The target is a VCBS repeat-containing protein from Hymenobacter, possibly a single domain of it.

Target sequence: MHSNEFVSRDDSSQYVLYGENINAGKIGIVAITDSALLLFQAVGPGLRLTNRIAFADYAFDFKADDLNGDYKEDFIVYGCANMHGQKRPYVFMSDSAGVLHYRPKMTLYNIEYDWNKKKLHSFYFGGVNSIHSKDVYRWRGDSIEQTAGLEYDMGKGEIELYKMRNGKRYQRKIYHNYNEVVFDTALFKIEDY

Starting minibinder: SFSSFFPPIRLRGVDEDEVIEMVLEAAREVRAERAEASDDDAGDEPLTPEDFREIAARVAARR

Predicted complex (target, then binder):
């Protein structure tokens, strides 16, 4: 099966959401229409529609991952890649009952949870003569809050390292050579691209 | 982890409410058939990965 086309005429295409929380396995079905993504999960003995979201993208890949350290697998649908191979992630977070909830604010390229630091990381590669970024988030209840970042403007030859509080950058440091950047290893992962 | 990859069910040109009904109807059919093939206790068991595959197959086969 491919790809970006309506598939009713092709071989039967099925999506079985198969995931395991540490305490229990979860299974579901993803169906994609012209304008929506529909997610069905087992709740009790039956199957129920748990997510119906506007969706104008394509689904190219899926991942189960624990993105907040609660030992329950969350679900990511990966959409179209940009010209550098970075796929847009549509993230669904598990609640305590294992029901998935769509989180549009977590559409963050290369999203990953660092278990040691209990931080959520994202990075973006914009290509030569463009902006590259690394962003660090913490969990505040059911939402994420950016706490630090790095922005490398390759066109200007400037690297800004900063902390963030209430949506504002502080403790900003400017470098002109990436090799001179001194990372706060309590916040940033050193090796994740 | 989701190590197995299956293509998504792509149902273009079909009303969303029709898609929802197709999936839920297929789920009821699969459950009812298991209840007929075995005792009521087996019919009350949670859906298995195989049940989900059968549900998806029925939806795909209808279109």
């Amino acid at each position: 099966m491919h790809s970006n086309e309506f598939v009713s005429r092709d071989d039967s295409s099925q999506y079985v959401l198969y995931g395991e929380n540490i305490n229990a396995g979860k299974i579901g079905i993803v169906a994609i229409t012209d304008s929506a993504l529909l997610l069905f999960q087992a709740v009790g003995p039956g199957l129920r529609l748990t997510n119906r979201i506007a969706f104008a993208d394509y689904a190219f890949d899926f991942k189960a991952d624990d993105l907040n350290g609660d030992y329950k697998e969350d679900f990511i649908v990966y959409g179209c890649a940009n010209m550098h191979g970075q796929k847009r992630p549509y993230v669904f977070m598990s609640d305590s009952a294992g029901v998935l909830h769509y989180r549009p604010k977590m559409t963050l390229y290369n999203i990953e949870y660092d278990w040691n630091k209990k931080k959520l990381h994202s990075f973006y590669f914009g290509g030569v003569n463009s902006i590259h970024s690394k962003d660090v988030y913490r969990w505040r209840g059911d939402s994420i809050e950016q706490t630090a970042g790095l922005e490398y403007d390759m066109g200007k030859g400037e690297i800004e390292l900063y902390k963030m509080r209430n949506g504002k950058r502080y403790q900003r440091k400017i470098y002109h050579n990436y090799n001179e950047v001194v990372f706060d290893t309590a916040l940033f992962k050193i090796e994740d691209y | 982890s989701f190590s197995s990859f299956f293509p998504p069910i792509r149902l273009r040109g079909v009303d969303e409410d029709e898609v929802i009904e197709m999936v839920l109807e297929a789920a009821r059919e699969v459950r009812a058939e298991r209840a007929e093939a075995s005792d009521d206790d087996a019919g009350d068991e949670p859906l298995t990965p195989e049940d989900f595959r059968e549900i998806a197959a029925r939806v795909a086969a209808r279109r």

All structures and effects on binding described here are inferred by computation, and none has been observed experimentally.

## Mutant 1: S1K and I20G

Together, S1K and I20G are predicted to be harmful. Binder Ser1 only grazes the target, but Ile20, on the first helix, rests against target Leu38, Phe40, Leu49 and Arg52. The mutant cannot be placed reliably on the target. Glycine removes a hydrophobic side chain and tends to destabilize helices, making I20G the likelier cause. The starting design remains the incumbent, the best design so far.

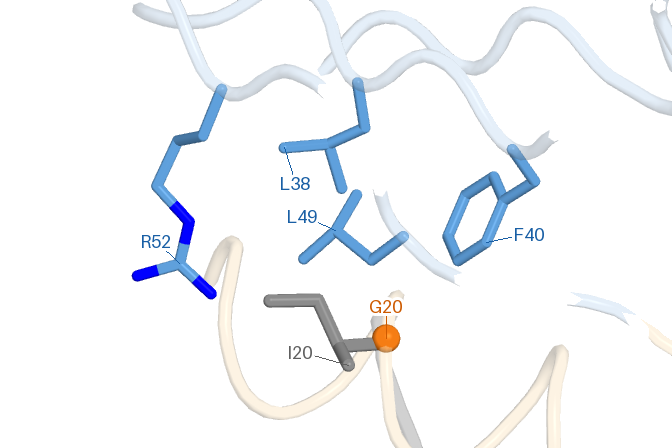
I20G near target Leu38, Phe40, Leu49 and Arg52, with the old side chain in gray, the new residue in orange and target residues in blue. Each close-up shows one of several predicted models, with close polar atoms joined by dashes; only those that persist from model to model count as bonds in the text.

## Mutant 2: F2V and I20M

The pairing of F2V with I20M is also predicted to be harmful, again with no dependable binding geometry. Binder Phe2 merely brushes target Phe62. Methionine keeps position 20 hydrophobic but is longer and more flexible than isoleucine. Shape may therefore matter on this patch, although F2V could share the blame.

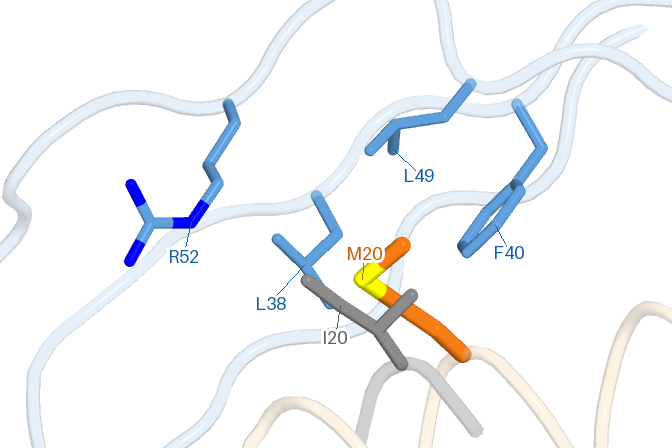
I20M beside target Leu38, Phe40, Leu49 and Arg52.

## Mutant 3: F5L, P8Q and F52N

Combining F5L, P8Q and F52N is predicted to be harmful. Binder Phe5 and Pro8 contribute little contact, whereas Phe52, on the second helix, lies against target Ile27, Gly28, Ile29 and Leu47. A small polar asparagine would cover that greasy surface poorly, which may explain why the mutant's placement is uncertain.

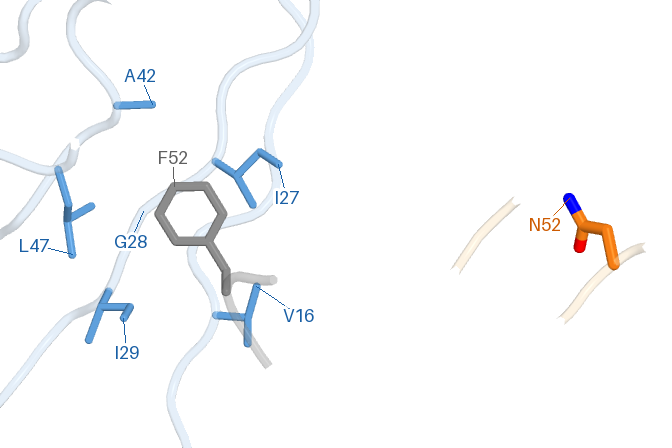
F52N laid onto the earlier pose, near target Ile27, Gly28, Ile29 and Leu47.

## Mutant 4: T48I

On its own, T48I is predicted to be harmful, and no trustworthy pose emerges. Binder Thr48 only skims target Ile27, so the contacts do not explain this. Threonine just before a helix often caps it with a hydrogen bond, which isoleucine cannot do.

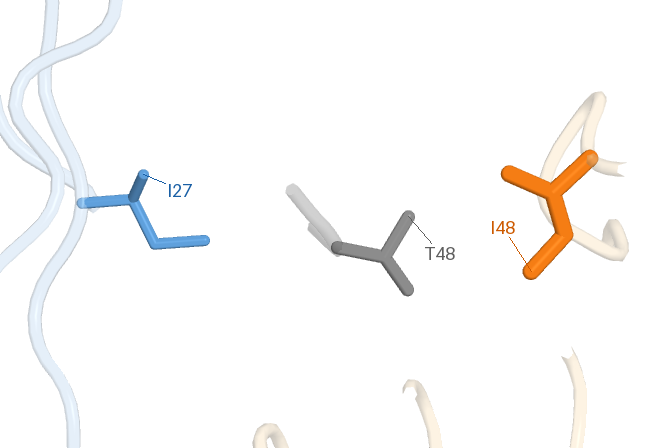
T48I laid onto the earlier pose, beside target Ile27.

## Mutant 5: L47E

L47E is predicted to be severely harmful. The binder's Leu47, in the loop between its helices, sits against the target's own Leu47. With glutamate there, the model finds no convincing arrangement, probably because burying a charge against a leucine is costly. None of the mutations so far is kept.

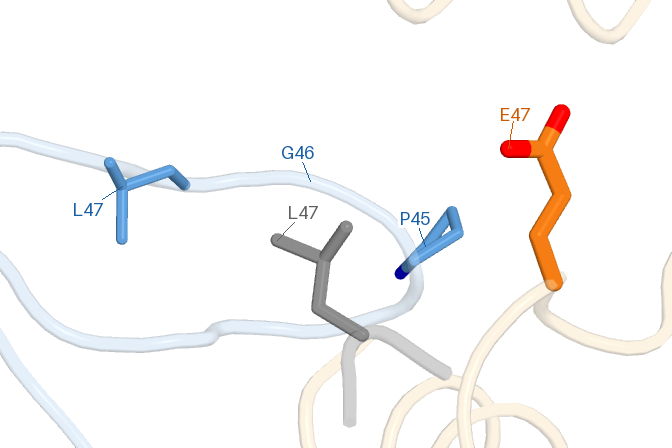
Binder L47E laid onto the earlier pose, near target Pro45, Gly46 and Leu47.

## Mutant 6: P7G, P8Q and R10V

As a set, P7G, P8Q and R10V are predicted to be helpful. These positions on the binder's strand previously made little contact. Now the pose shifts, and Gly7 forms backbone hydrogen bonds with target Val16, Gly28 and Val30. Binder Gln8 hydrogen-bonds to target Gln14 and the Tyr15 backbone while leaning on Ile32 and Phe62. Binder Val10 bonds through its backbone to target Ser13 and touches Ile32.

Proline lacks the amide hydrogen needed for strand pairing, and valine favors strands, so the segment plausibly pairs better with the target. No single mutation can take the credit, and P8Q also appeared in harmful mutant 3. All three pass into the new incumbent.

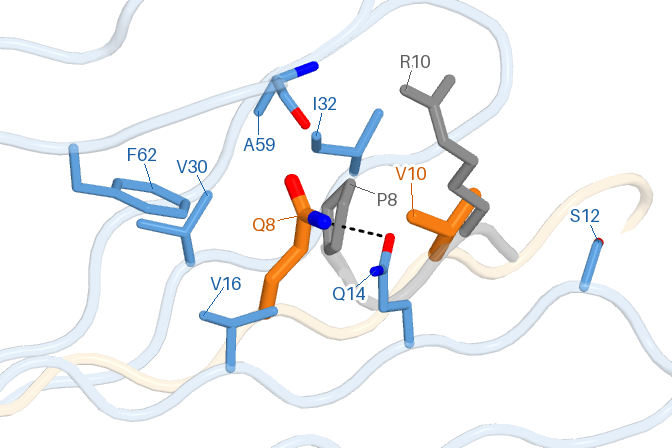
R10V and P8Q among target Gln14, Val16, Val30, Ile32 and Phe62.

## Mutant 7: I20R and R63Y

I20R with R63Y is predicted to be harmful. Binder Arg20 keeps contact with target Leu49 but loses Leu38 and Phe40, again suggesting that isoleucine fits this patch better. At the binder's end, Tyr63 gives up the salt bridge Arg63 made with target Asp11. Either loss could matter, and the incumbent stays.

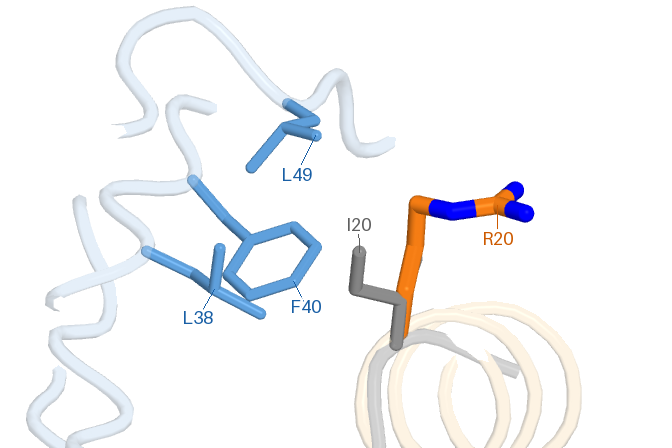
I20R near target Leu38, Phe40 and Leu49, with the old binder laid onto the new pose.

## Mutant 8: E45R and A56F

The prediction for E45R plus A56F is that they are helpful. Binder position 45 stays at the fringe of target Gly44 and Pro45 with either charge. On the second helix, Ala56 touched target Tyr15, and Phe56 reaches Val16 as well. The ring's extra nonpolar contact is the more evident explanation, though it is not tested alone. Both mutations are carried forward.

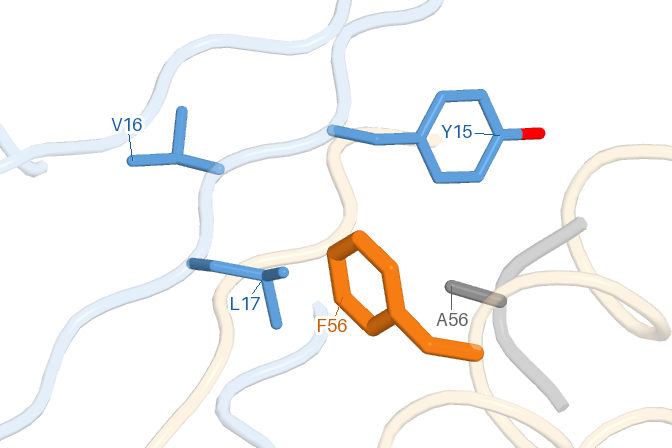
A56F beside target Tyr15, Val16 and Leu17.

## Mutant 9: F2L and E16F

F2L and E16F together are predicted to be harmful. Binder position 2 remains peripheral. Binder Phe16 lies against target Thr33, Ala36 and Arg52, but cannot make the salt bridge Glu16 had with Arg52. The pose shifts, and binder Ser3 and Ser4 lose backbone hydrogen bonds to target Glu73. A bulky ring may suit this partly polar spot poorly. The incumbent holds.

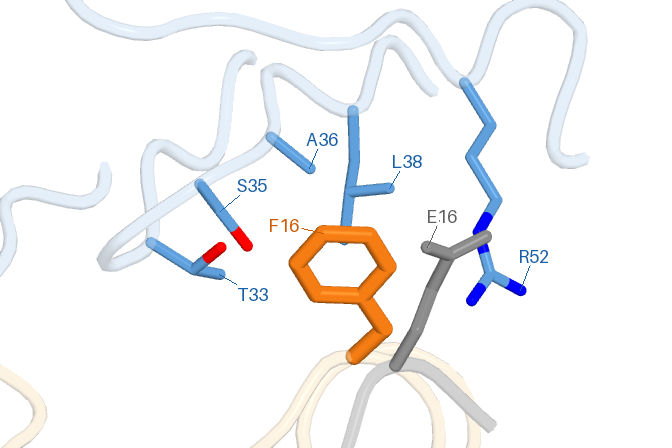
E16F among target Thr33, Ser35, Ala36, Leu38 and Arg52.

## Mutant 10: S4F and S38E

Introducing S4F and S38E is predicted to be helpful. Binder Ser4 touched target Lys26 and hydrogen-bonded to Glu73. Phe4 instead spreads across target Lys26, Ala64, Glu73, Asp74, Phe75 and Leu100, and its backbone pairs with Tyr18. Binder position 38 has no lasting contact before or after, so the gain probably comes from the ring covering more surface. This mutant becomes the incumbent.

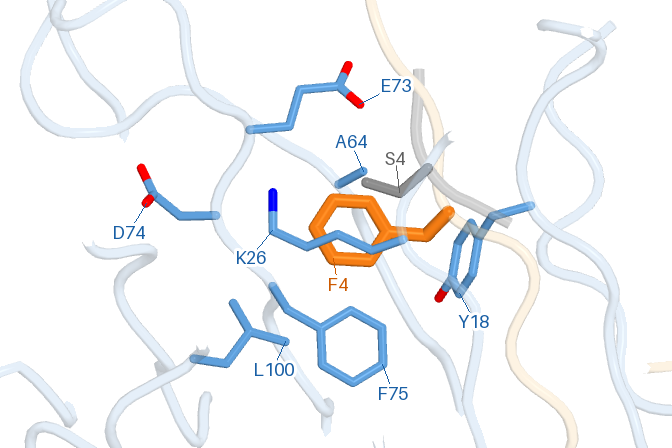
S4F with target Tyr18, Lys26, Ala64, Glu73, Asp74, Phe75 and Leu100.

## Mutant 11: R12T

R12T is predicted to be harmless, with no real gain either. Binder Arg12 touched target Thr33 and hydrogen-bonded to its backbone, whereas Thr12 meets Gln14 in a shifted pose. Elsewhere, binder Phe52 gains contacts while Phe4 loses some. Arginine seems dispensable here, but the incumbent retains it.

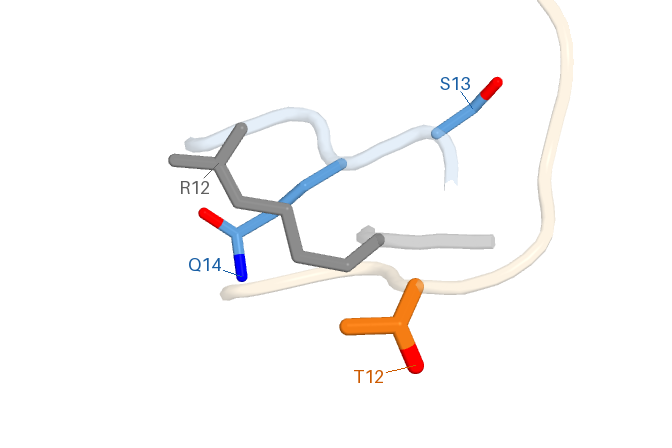
R12T near target Ser13 and Gln14, with the old binder laid onto the new pose.

## Mutant 12: E16T and G43Y

The combination of E16T and G43Y is likewise predicted to be harmless. Binder Thr16 trades the salt bridge with target Arg52 for hydrogen bonds to Thr33 and Ser35, while binder Asp17 takes up a bridge to Arg52. Binder Tyr43 settles against target Pro45, which glycine hardly reached. Asp17 also bridged in mutant 9, so the difference may lie in threonine's small, polar side chain, though the accompanying mutations differ too. Neither change is kept.

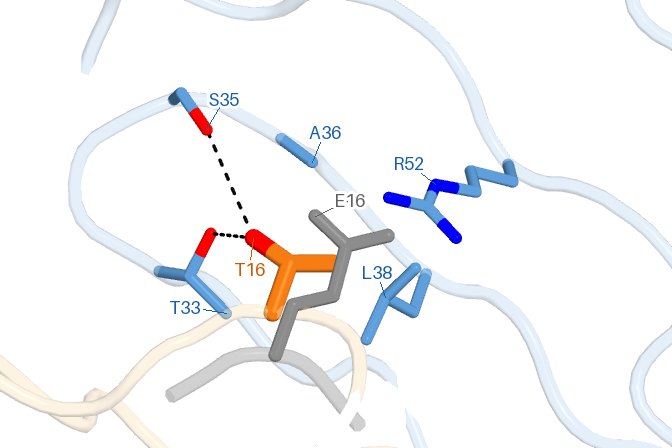
E16T among target Thr33, Ser35, Ala36, Leu38 and Arg52.

## Mutant 13: A57M

A57M is predicted to be helpful. Binder Ala57 made no consistent contact, but methionine reaches from the second helix to target Val7. Meanwhile, binder Phe6 gains backbone pairing and side-chain contact with target Tyr18, and Phe4 loses Ala64 and Glu73. This mutation acts alone, so the credit is its own, plausibly for reaching a hydrophobic residue that alanine could not. It joins the incumbent.

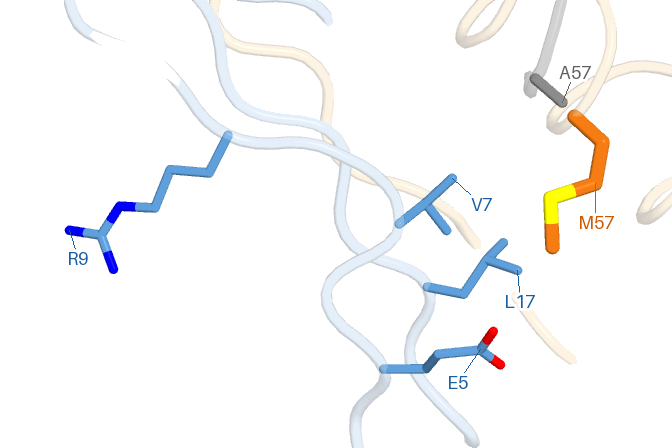
A57M near target Glu5, Val7, Arg9 and Leu17.

## Mutant 14: F6R, R28E and D40P

Taken together, F6R, R28E and D40P are predicted to be very harmful. Binder Phe6 paired with the backbone of target Tyr18 and nestled against Tyr18, Gly28 and Phe62. Arg6 instead forms salt bridges with target Glu20 and Asp61. The pose shifts, and binder Gly7 and Gln8 lose backbone bonds to the target's strands. Binder positions 28 and 40 stay clear of the interface, though they could affect folding. The new salt bridges apparently cannot make up for the lost ring and pairing.

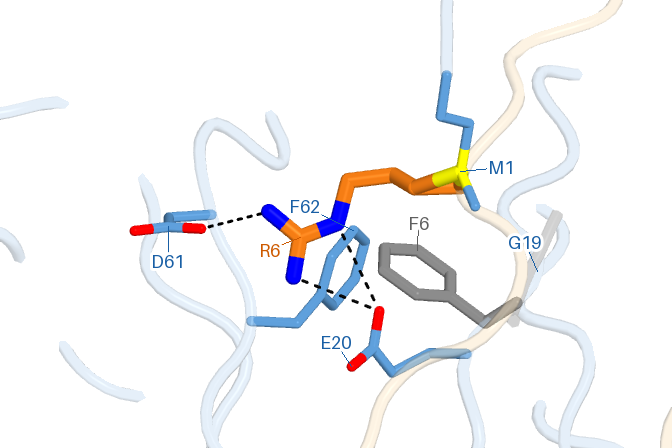
F6R near target Gly19, Glu20, Asp61 and Phe62, with the old binder laid onto the new pose.

## Mutant 15: F6R, R31K and D51E

F6R, this time with R31K and D51E, is again predicted to be strongly harmful. Binder Arg6 finds no stable partner, Lys31 largely loses Arg31's contact with target Pro45, and position 51 remains out of contact. The same backbone bonds from binder Gly7 and Gln8 vanish, while Ile9 and Leu11 pair with target Leu17 and Tyr15. The repetition suggests that arginine at position 6 lets the strand slip out of register.

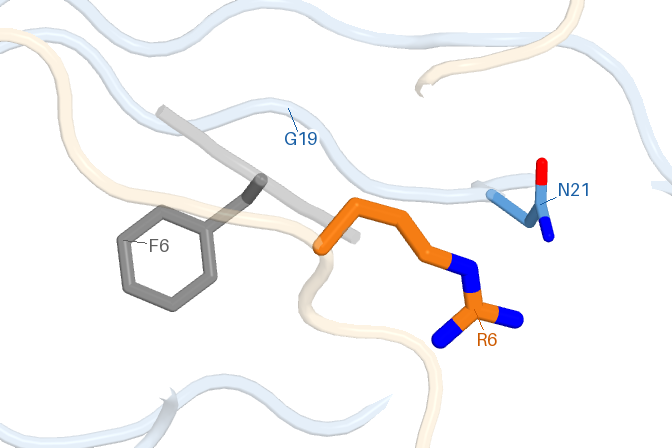
F6R near target Gly19 and Asn21, with the old binder laid onto the new pose.

## Mutant 16: F6L and R31E

F6L paired with R31E is predicted to be highly harmful. Binder Leu6 preserves the backbone bond to target Tyr18 and touches Gly28 and Phe75, but loses side-chain contact with Tyr18 and Phe62. Binder Glu31 only brushes the target's Pro45 loop, and binder Leu47 loses its backbone bond to target Gly44. Hydrophobicity alone may not replace the aromatic ring, although R31E could contribute. The incumbent is still mutant 13.

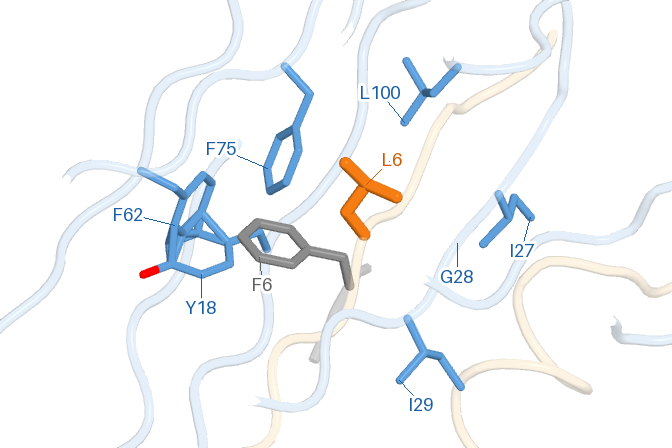
F6L among target Tyr18, Gly28, Phe62 and Phe75.

## Mutant 17: L11Y and R45S

L11Y and R45S are jointly predicted to be harmful. Binder Tyr11 keeps the backbone bond to target Ile32 but loses leucine's contact with Ser13, while position 45 stays marginal. Farther along the strand, binder Phe6 loses target Tyr18 and Phe62, and Ile9 loses Ala31. The larger tyrosine may unsettle the strand's seating. Neither mutation is adopted.

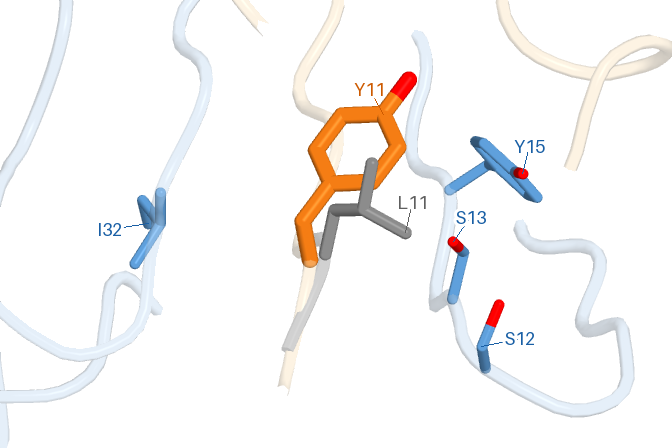
L11Y near target Ser12, Ser13, Tyr15 and Ile32.

## Mutant 18: I20N and L24K

Making both I20N and L24K is predicted to be severely harmful. Binder Ile20 and Leu24, a helical turn apart, covered target Leu38, Phe40, Leu47 and Leu49 between them. Asn20 scarcely reaches Phe40 and Leu49, and Lys24 makes no persistent contact. Polar side chains presumably cannot cover this hydrophobic patch favorably, so the incumbent stands.

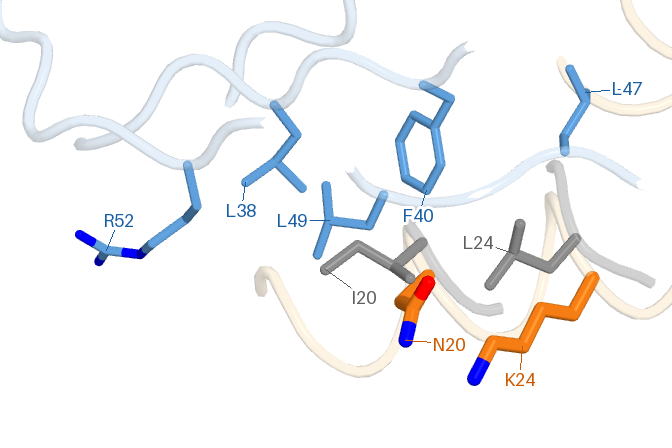
I20N and L24K beside target Leu38, Phe40, Leu47, Leu49 and Arg52.

## What the target wants

The best design overall is mutant 13, carrying S4F, P7G, P8Q, R10V, S38E, E45R, A56F and A57M. It is predicted to be a large improvement on the start, with a confidently modelled interface.

Final sequence: SFSFFFGQIVLRGVDEDEVIEMVLEAAREVRAERAEAEDDDAGDRPLTPEDFREIFMRVAARR

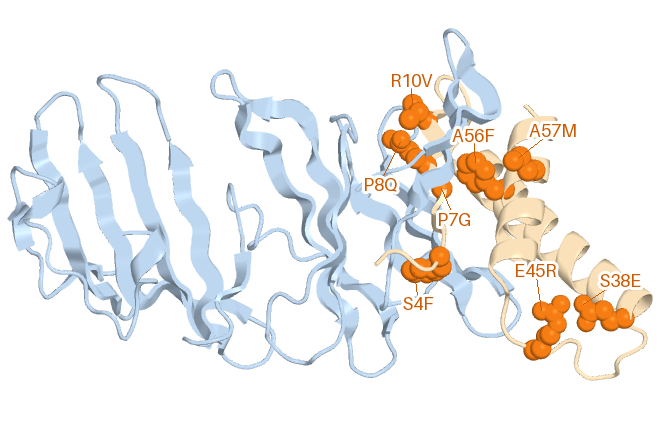
The final complex, with the target in pale blue, the binder in pale orange and side chains that differ from the start as orange spheres.

The predictions favor a binder strand whose backbone pairs with the target on both sides, along Gln14 to Glu20 and along Gly28 to Ile32. The preferred run is binder Gly7, Gln8, Ile9, Val10 and Leu11, free of prolines. Aromatic rings are favored at binder position 4 and especially position 6, which meets target Tyr18 and Phe62.

On the helices, the predictions favor hydrophobic side chains. Binder Ile20 and Leu24 cover the patch around target Phe40, and binder Leu47 meets target Leu47. Binder Phe52 and Phe56 lie over target Leu17 and Ile29, and binder Met57 reaches target Val7. The polar edge appears more forgiving, accepting threonine at binder position 12 and, alongside G43Y, at position 16.

The clearest thing to avoid is a charged or polar residue on these hydrophobic surfaces, at binder positions 6, 20, 24, 47 or 52. Bulky rings at positions 11 and 16, and replacements for Arg31, also look unfavorable. Among these warnings, only L47E was tested alone. Binder Thr48 is worth keeping too, since a residue with almost no contact can still matter to predicted binding.